User: The target is a DUF4160 domain-containing protein from a Rhodospirillaceae bacterium: MPRINDARQGIEISIFFGDHDPPYVHIYDAGQKAKVDIASGEIIEGRLSRSGYKKVTAWLDRNREFAMTKWDEFCR

The starting nanobody, numbered sequentially, is: QVQLQESGGGLVQAGGSLRLSCAASGTIDDIYQMGWYRQAPGKERELVAGIFSGFPPNYADSVKSRFTISRDNAKNTVYLQMNSLKPEDTAVYYCAAVLGRNLGTLYWGQGTQVTVSS

Modelled complex:
């Protein structure tokens, strides 16, 4: 997975080259997959456990600008 | 740490084909994804195609069905097969790679010119 977060955070957050707007991240956590909108933090595809979703939203709350920068670099 | 070398650009008539190559060398164990971008004069650089281990490739809408990205893992080389070329495909084409160790950092090749004449 083209991970953009630190592996020690216990969750994989990824952006692929050429994904289409609106901006989102791919999440792999505990065998589950999801797409999460960067701006809103909403799950737009797939599912996460309650603890997995908490990890994603906490990461986005601290890293939203970084994630948007990577979206622009990888997808625009 | 990683070096990317493009080849295969040139001058071709509209409707023609070209195959670009990008050879990766150096500390390549960490390459997570590779892709092709292009930049025409006076325009912003744009993504053309991306390839990822274990996943289908992605393409810009403007090149779908005409361009194909592929990878030869034994040679650490990524290809862009460009068919049915149009004058609007004229640009410098850049190879790009993302390494996992660098948390999404892009590495760029030097670029190869593709010119499509009518």
């Amino acid at each position: 997975m083209p991970r953009i977060n630190d592996a020690r955070q216990g969750i994989e957050i990824s952006i692929f080259f050429g994904d289409h707007d609106p901006p989102y991240v791919h999440i792999y956590d505990a065998g589950q997959k999801a797409k999460v909108d960067i701006a809103s933090g909403e799950i737009i595809e797939g599912r996460l456990s309650r603890s997995g979703y908490k990890k994603v939203t906490a990461w986005l709350d601290r890293n939203r600008e970084f994630a948007m920068t990577k979206w622009d670099e990888f997808c625009r | 740490q990683v070096q990317l070398q493009e080849s295969g650009g040139g001058l071709v008539q509209a409707g023609g084909s070209l195959r670009l190559s990008c050879a990766a060398s150096g500390t390549i164990d960490d390459i997570y994804q590779m892709g092709w971008y292009r930049q025409a004069p006076g325009k912003e650089r744009e993504l053309v195609a991306g390839i990822f281990s274990g996943f289908p490739p992605n393409y810009a809408d403007s090149v779908k069905s005409r361009f194909t990205i592929s990878r030869d893992n034994a040679k650490n080389t990524v290809y862009l097969q460009m068919n049915s070329l149009k004058p609007e495909d004229t640009a410098v084409y850049y190879c790009a790679a993302v390494l996992g160790r660098n948390l999404g950092t892009l590495y760029w090749g030097q670029g190869t010119q593709v010119t499509v004449s009518s």

Model: All structures and outcomes here are computed predictions, not measurements, and real binding may differ.

User: What does G35D/G104S/L106D do to the nanobody?

Model: It ranks far worse than the start, our baseline. Binder L106 lies against target F17, E73 and F74, G35 grazes target F17, and the backbone of G104 hydrogen-bonds to target K70. The variant has no reliable placement, plausibly because aspartates are costly to bury beside aromatic rings.

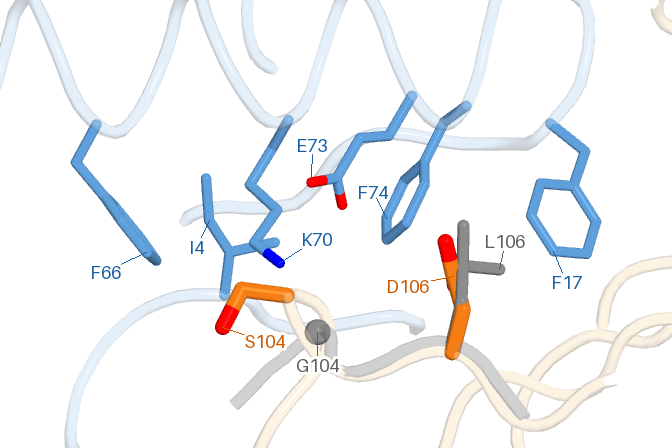
G104S/L106D is overlaid on the baseline pose near target F17, K70 and F74, with old side chains gray, new ones orange and target residues blue. These views use one predicted model apiece and draw its polar contacts as dashes; the description keeps to bonds found in a majority of the models.

User: What about D30S/Q33D/V98A?

Model: Predicted affinity decreases sharply. Binder Q33 hydrogen-bonds to the target backbone at I15 and F17, V98 meets target F17 and F74, and D30 has no steady partner. The new contacts are uncertain, but aspartate lacks glutamine's reach and hydrogen-bond donor, and alanine may cover the rings poorly.

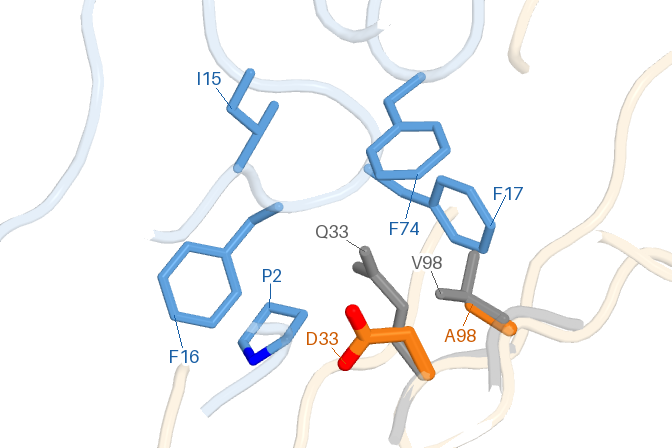
Q33D/V98A is overlaid on the baseline pose near target I15, F17 and F74.

User: And G35M/F55V/Y59H?

Model: This ranks much lower, with no clear binding mode. Valine may lose the packing of binder F55 against target M1 and F16, while methionine could crowd target F17. Binder Y59 only brushes target H20.

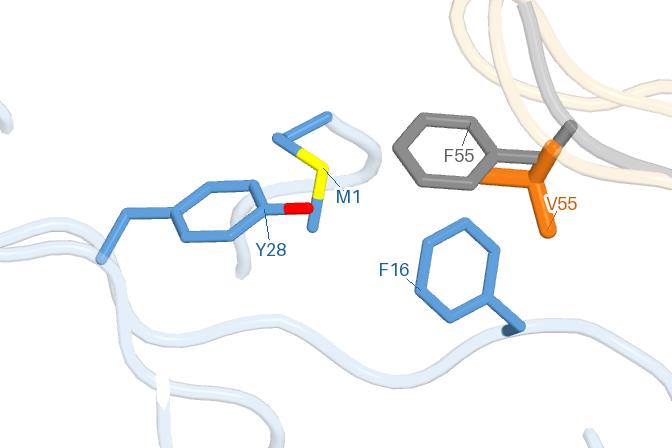
F55V is overlaid on the baseline pose beside target M1 and F16.

User: How does F55L/L106R fare?

Model: It ranks far worse and cannot be placed reliably. Leucine removes the ring facing target M1 and F16. Arginine could in principle pair with target E73, but its charge probably suits neighboring F17 and F74 poorly.

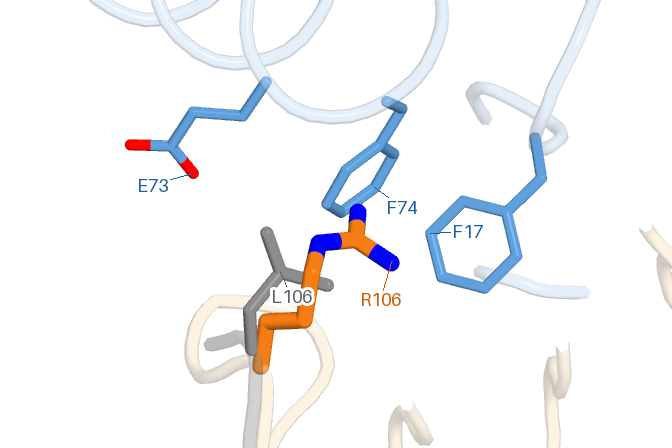
L106R is overlaid on the baseline pose by target F17, E73 and F74.

User: What happens with F52K/S53D?

Model: Predicted affinity decreases. In CDR2, F52 rests on target F16 and F17, while S53 makes no lasting contact. The new arrangement is uncertain, but lysine is probably a poor substitute in that aromatic cluster.

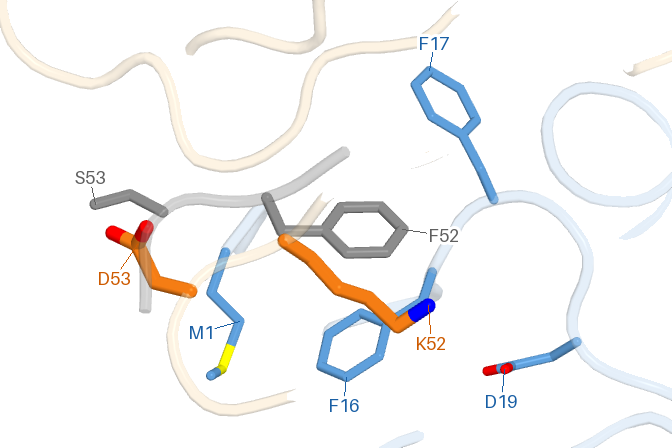
F52K/S53D is shown with target F16, F17 and D19.

User: And Y32L/L103N?

Model: It ranks better and becomes the baseline. In CDR1, Y32 contacts target M1 and P2, whereas L32 contacts P2 and R3. In CDR3, L103 packs against target N5, while N103 only skims R3 through D6, F66 and K70. Leucine may fit the target's N-terminal stretch better, or asparagine may suit its partly polar surroundings; this trial cannot separate them.

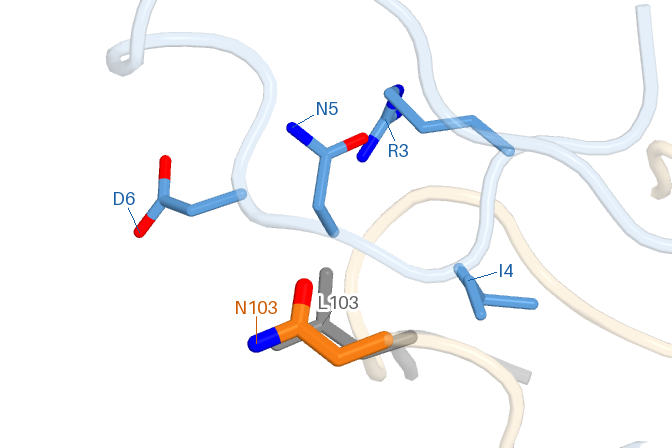
L103N is shown beside target R3, I4, N5 and D6.

User: What does F52I/N58T/G104A do?

Model: It ranks far lower than the new baseline, without a dependable pose. Binder N58 hydrogen-bonds to target D19 and the F17 backbone, which threonine may not reach. Losing the binder's F52 ring or adding a methyl near target K70 could also matter.

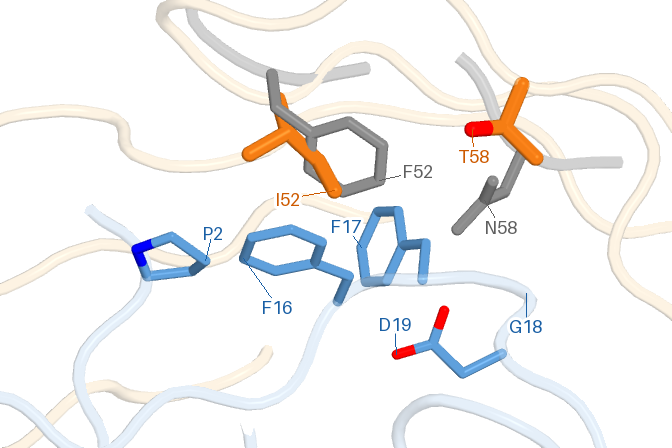
F52I/N58T is shown with target F16, F17, G18 and D19.

User: How about F52I/G104L?

Model: Predicted affinity decreases greatly, and the new contacts are unresolved. Isoleucine lacks the flat face that binder F52 offers target F16 and F17, and leucine may obstruct the binder backbone's approach to target K70.

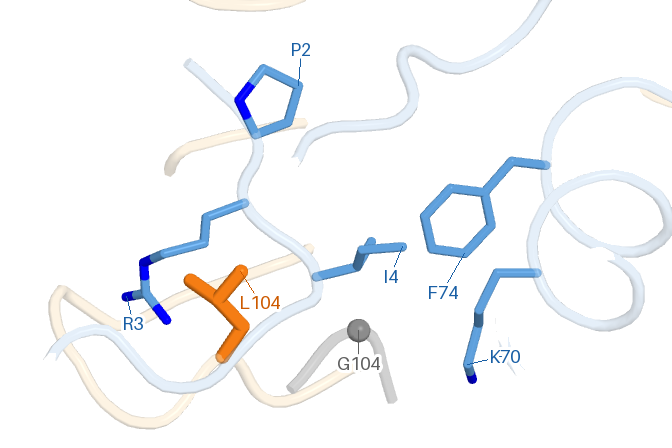
G104L is overlaid on the baseline pose near target I4, K70 and F74.

User: And G35V/G100E/G104S?

Model: This ranks much worse, with no settled placement. The backbones of binder G100 and G104 hydrogen-bond to target R3 and K70, respectively. Glycine permits tight approaches and unusual backbone angles, so replacing it may distort CDR3. Valine also adds bulk near target F17.

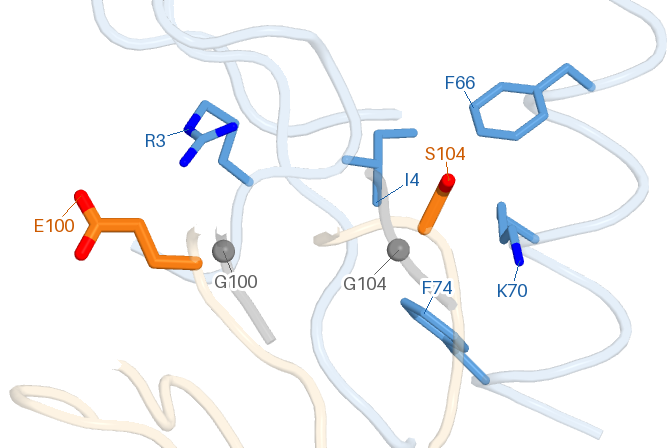
G100E/G104S is overlaid on the baseline pose near target R3 and K70.

User: What comes of L32H/Y59G/V98M?

Model: It ranks far lower, and its pose is uncertain. Methionine may be too long for the space beside target F17 and F74. Histidine could disturb packing against target P2 and R3, while glycine removes a ring near target H20 and may loosen CDR2.

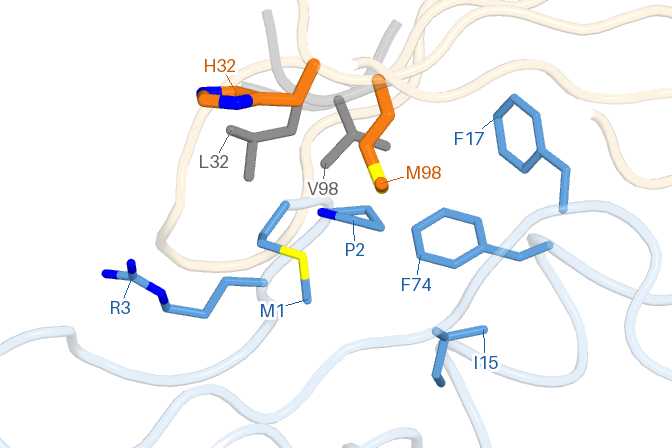
L32H/V98M is shown with target P2, R3, F17 and F74.

User: What about M34N/F52D/N58R?

Model: Predicted affinity decreases steeply, leaving no trustworthy pose. Aspartate puts charge where a ring meets target F16 and F17, and arginine may be too long to preserve the hydrogen bonds of binder N58. Binder M34 hardly reaches target F17, but this position usually supports the nanobody core.

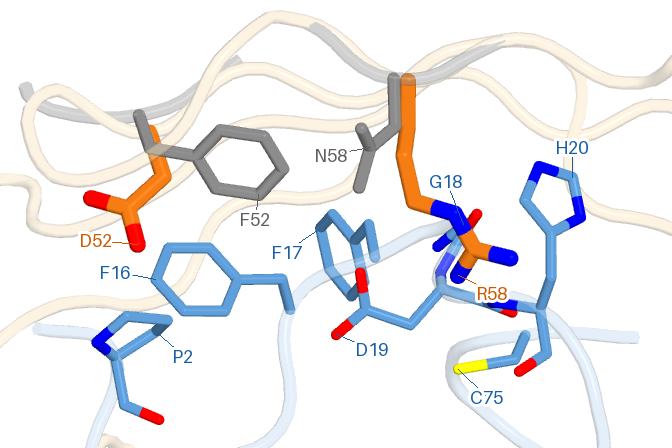
F52D/N58R is overlaid on the baseline pose near target F16, F17 and D19.

User: And G35H/F52I/G100N?

Model: The variant ranks far worse and has no well-defined placement. Histidine may crowd target F17 just as isoleucine removes its aromatic partner. Asparagine could also disturb the binder's backbone hydrogen bond to target R3.

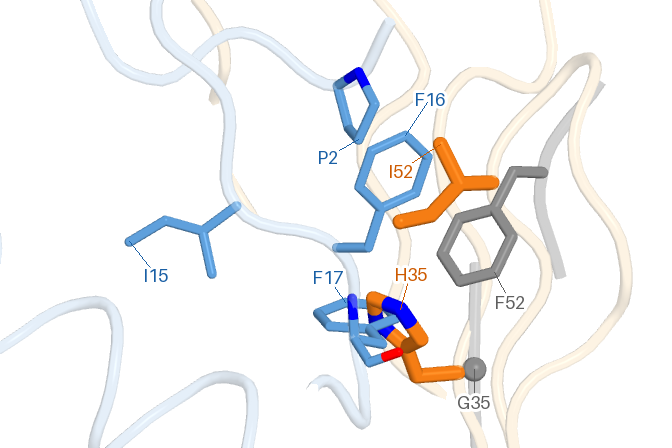
G35H/F52I is overlaid on the baseline pose beside target F16 and F17.

User: How does F52I/V98A do?

Model: It ranks much lower. Binder F52 and V98 both contact target F17, with V98 also reaching F74. The new geometry is unclear, but shrinking both probably leaves this hydrophobic patch underpacked.

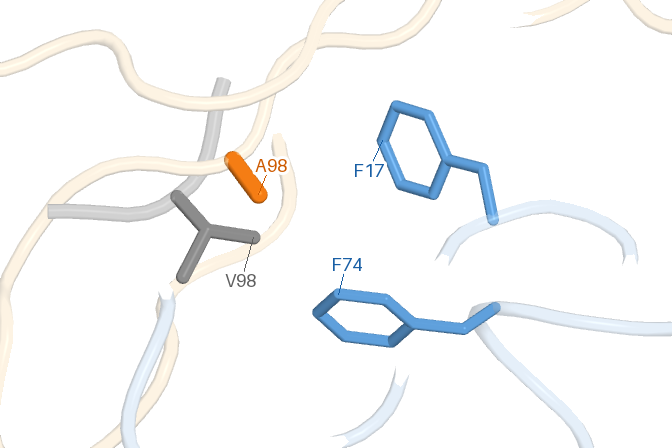
V98A is shown with target F17 and F74.

User: What about I28T/L32Y?

Model: Predicted affinity decreases sharply, with no reliable pose. Binder I28 has no steady target contact, and the tyrosine replacing L32 beside target P2 is accommodated in the starting design. The contacts do not explain so large a drop.

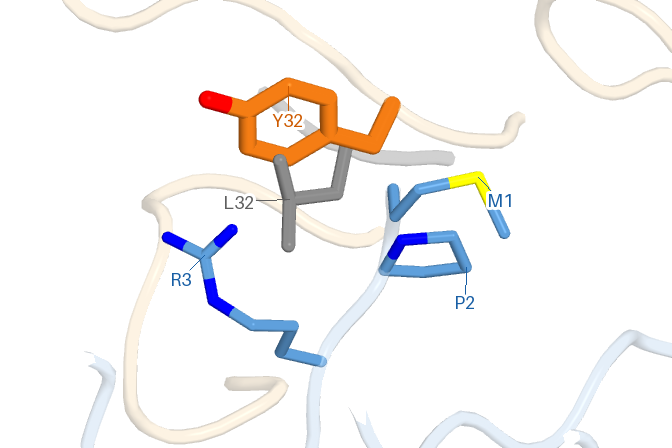
L32Y is shown with target M1, P2 and R3.

User: And L32H/G35N/N58G?

Model: This ranks far worse, and its placement is doubtful. Glycine removes the side chain that hydrogen-bonds to target F17 and D19. The other mutations bring polar groups near target P2 and F17, which may disrupt packing.

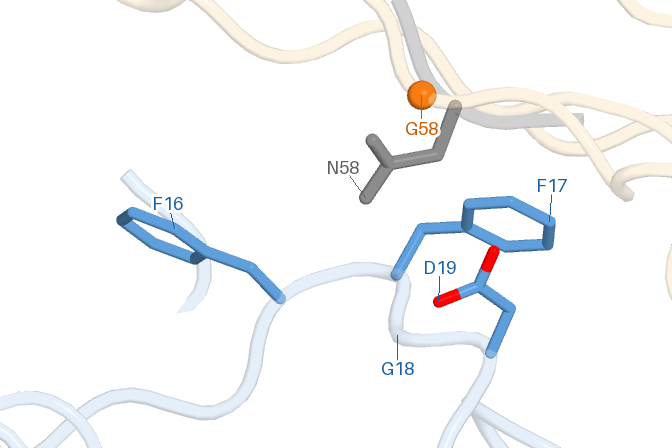
N58G is shown with target F17, G18 and D19.

User: What does N58F/V98T/N103P do?

Model: It ranks higher, and all three mutations are kept. Binder P103 packs against target R3, I4 and N5, which N103 only skims, and proline may also stiffen CDR3. Binder T98, similar in shape to valine, still meets target F17 and F74. Binder F58 gives up asparagine's hydrogen bonds but stays against target G18, whose lack of a side chain may accommodate a flat ring.

Elsewhere, binder F52 trades target F17 for M1 and P2, binder Y37 loses its packing against target F17, and binder F55 leaves target M1. No single mutation can take the credit.

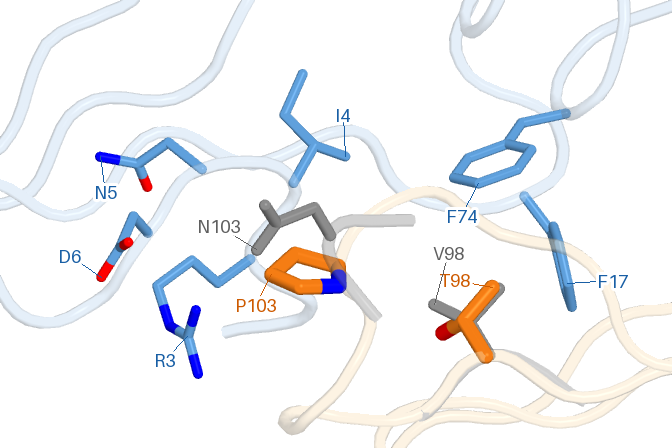
V98T/N103P is shown with target R3, I4, N5, F17 and F74.

User: Which design is best overall?

Model: The one carrying Y32L/N58F/V98T/L103P ranks far better than the start, with moderate confidence in its predicted interface: QVQLQESGGGLVQAGGSLRLSCAASGTIDDILQMGWYRQAPGKERELVAGIFSGFPPFYADSVKSRFTISRDNAKNTVYLQMNSLKPEDTAVYYCAATLGRNPGTLYWGQGTQVTVSS

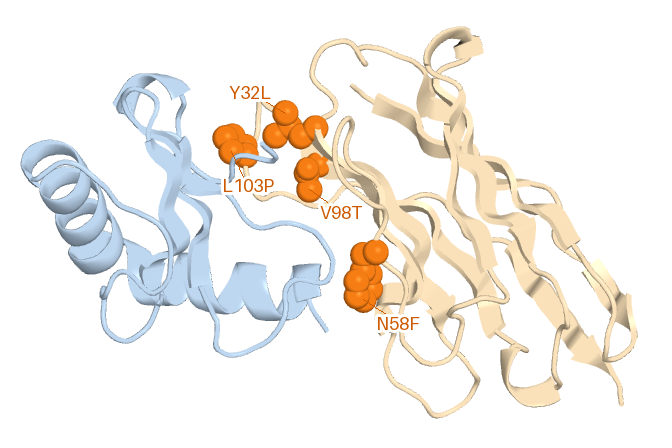
The whole complex shows the target in pale blue and the binder in pale orange, with side chains that differ from the start as orange spheres.

User: What does this target want from a binder?

Model: The predictions favor uncharged packing around target F16, F17 and F74: aromatic rings at binder 52 and 55, a compact valine or threonine at 98, and leucine at 106. Binder Q33 and framework Y37 supply side chains that hydrogen-bond to the target backbone, while the backbone of framework L47 pairs with that of target R76.

The best-ranked combination also sets binder L32 and P103 against the target's N-terminal stretch and binder F58 against target G18. It keeps glycine at binder 35, 100 and 104, the latter two offering backbone hydrogen bonds to target R3 and K70.

The predictions disfavor variants that bring charge to the aromatic patch, replace binder F52 or F55, or enlarge those glycines. Since every trial combines mutations, each of these preferences remains an inference.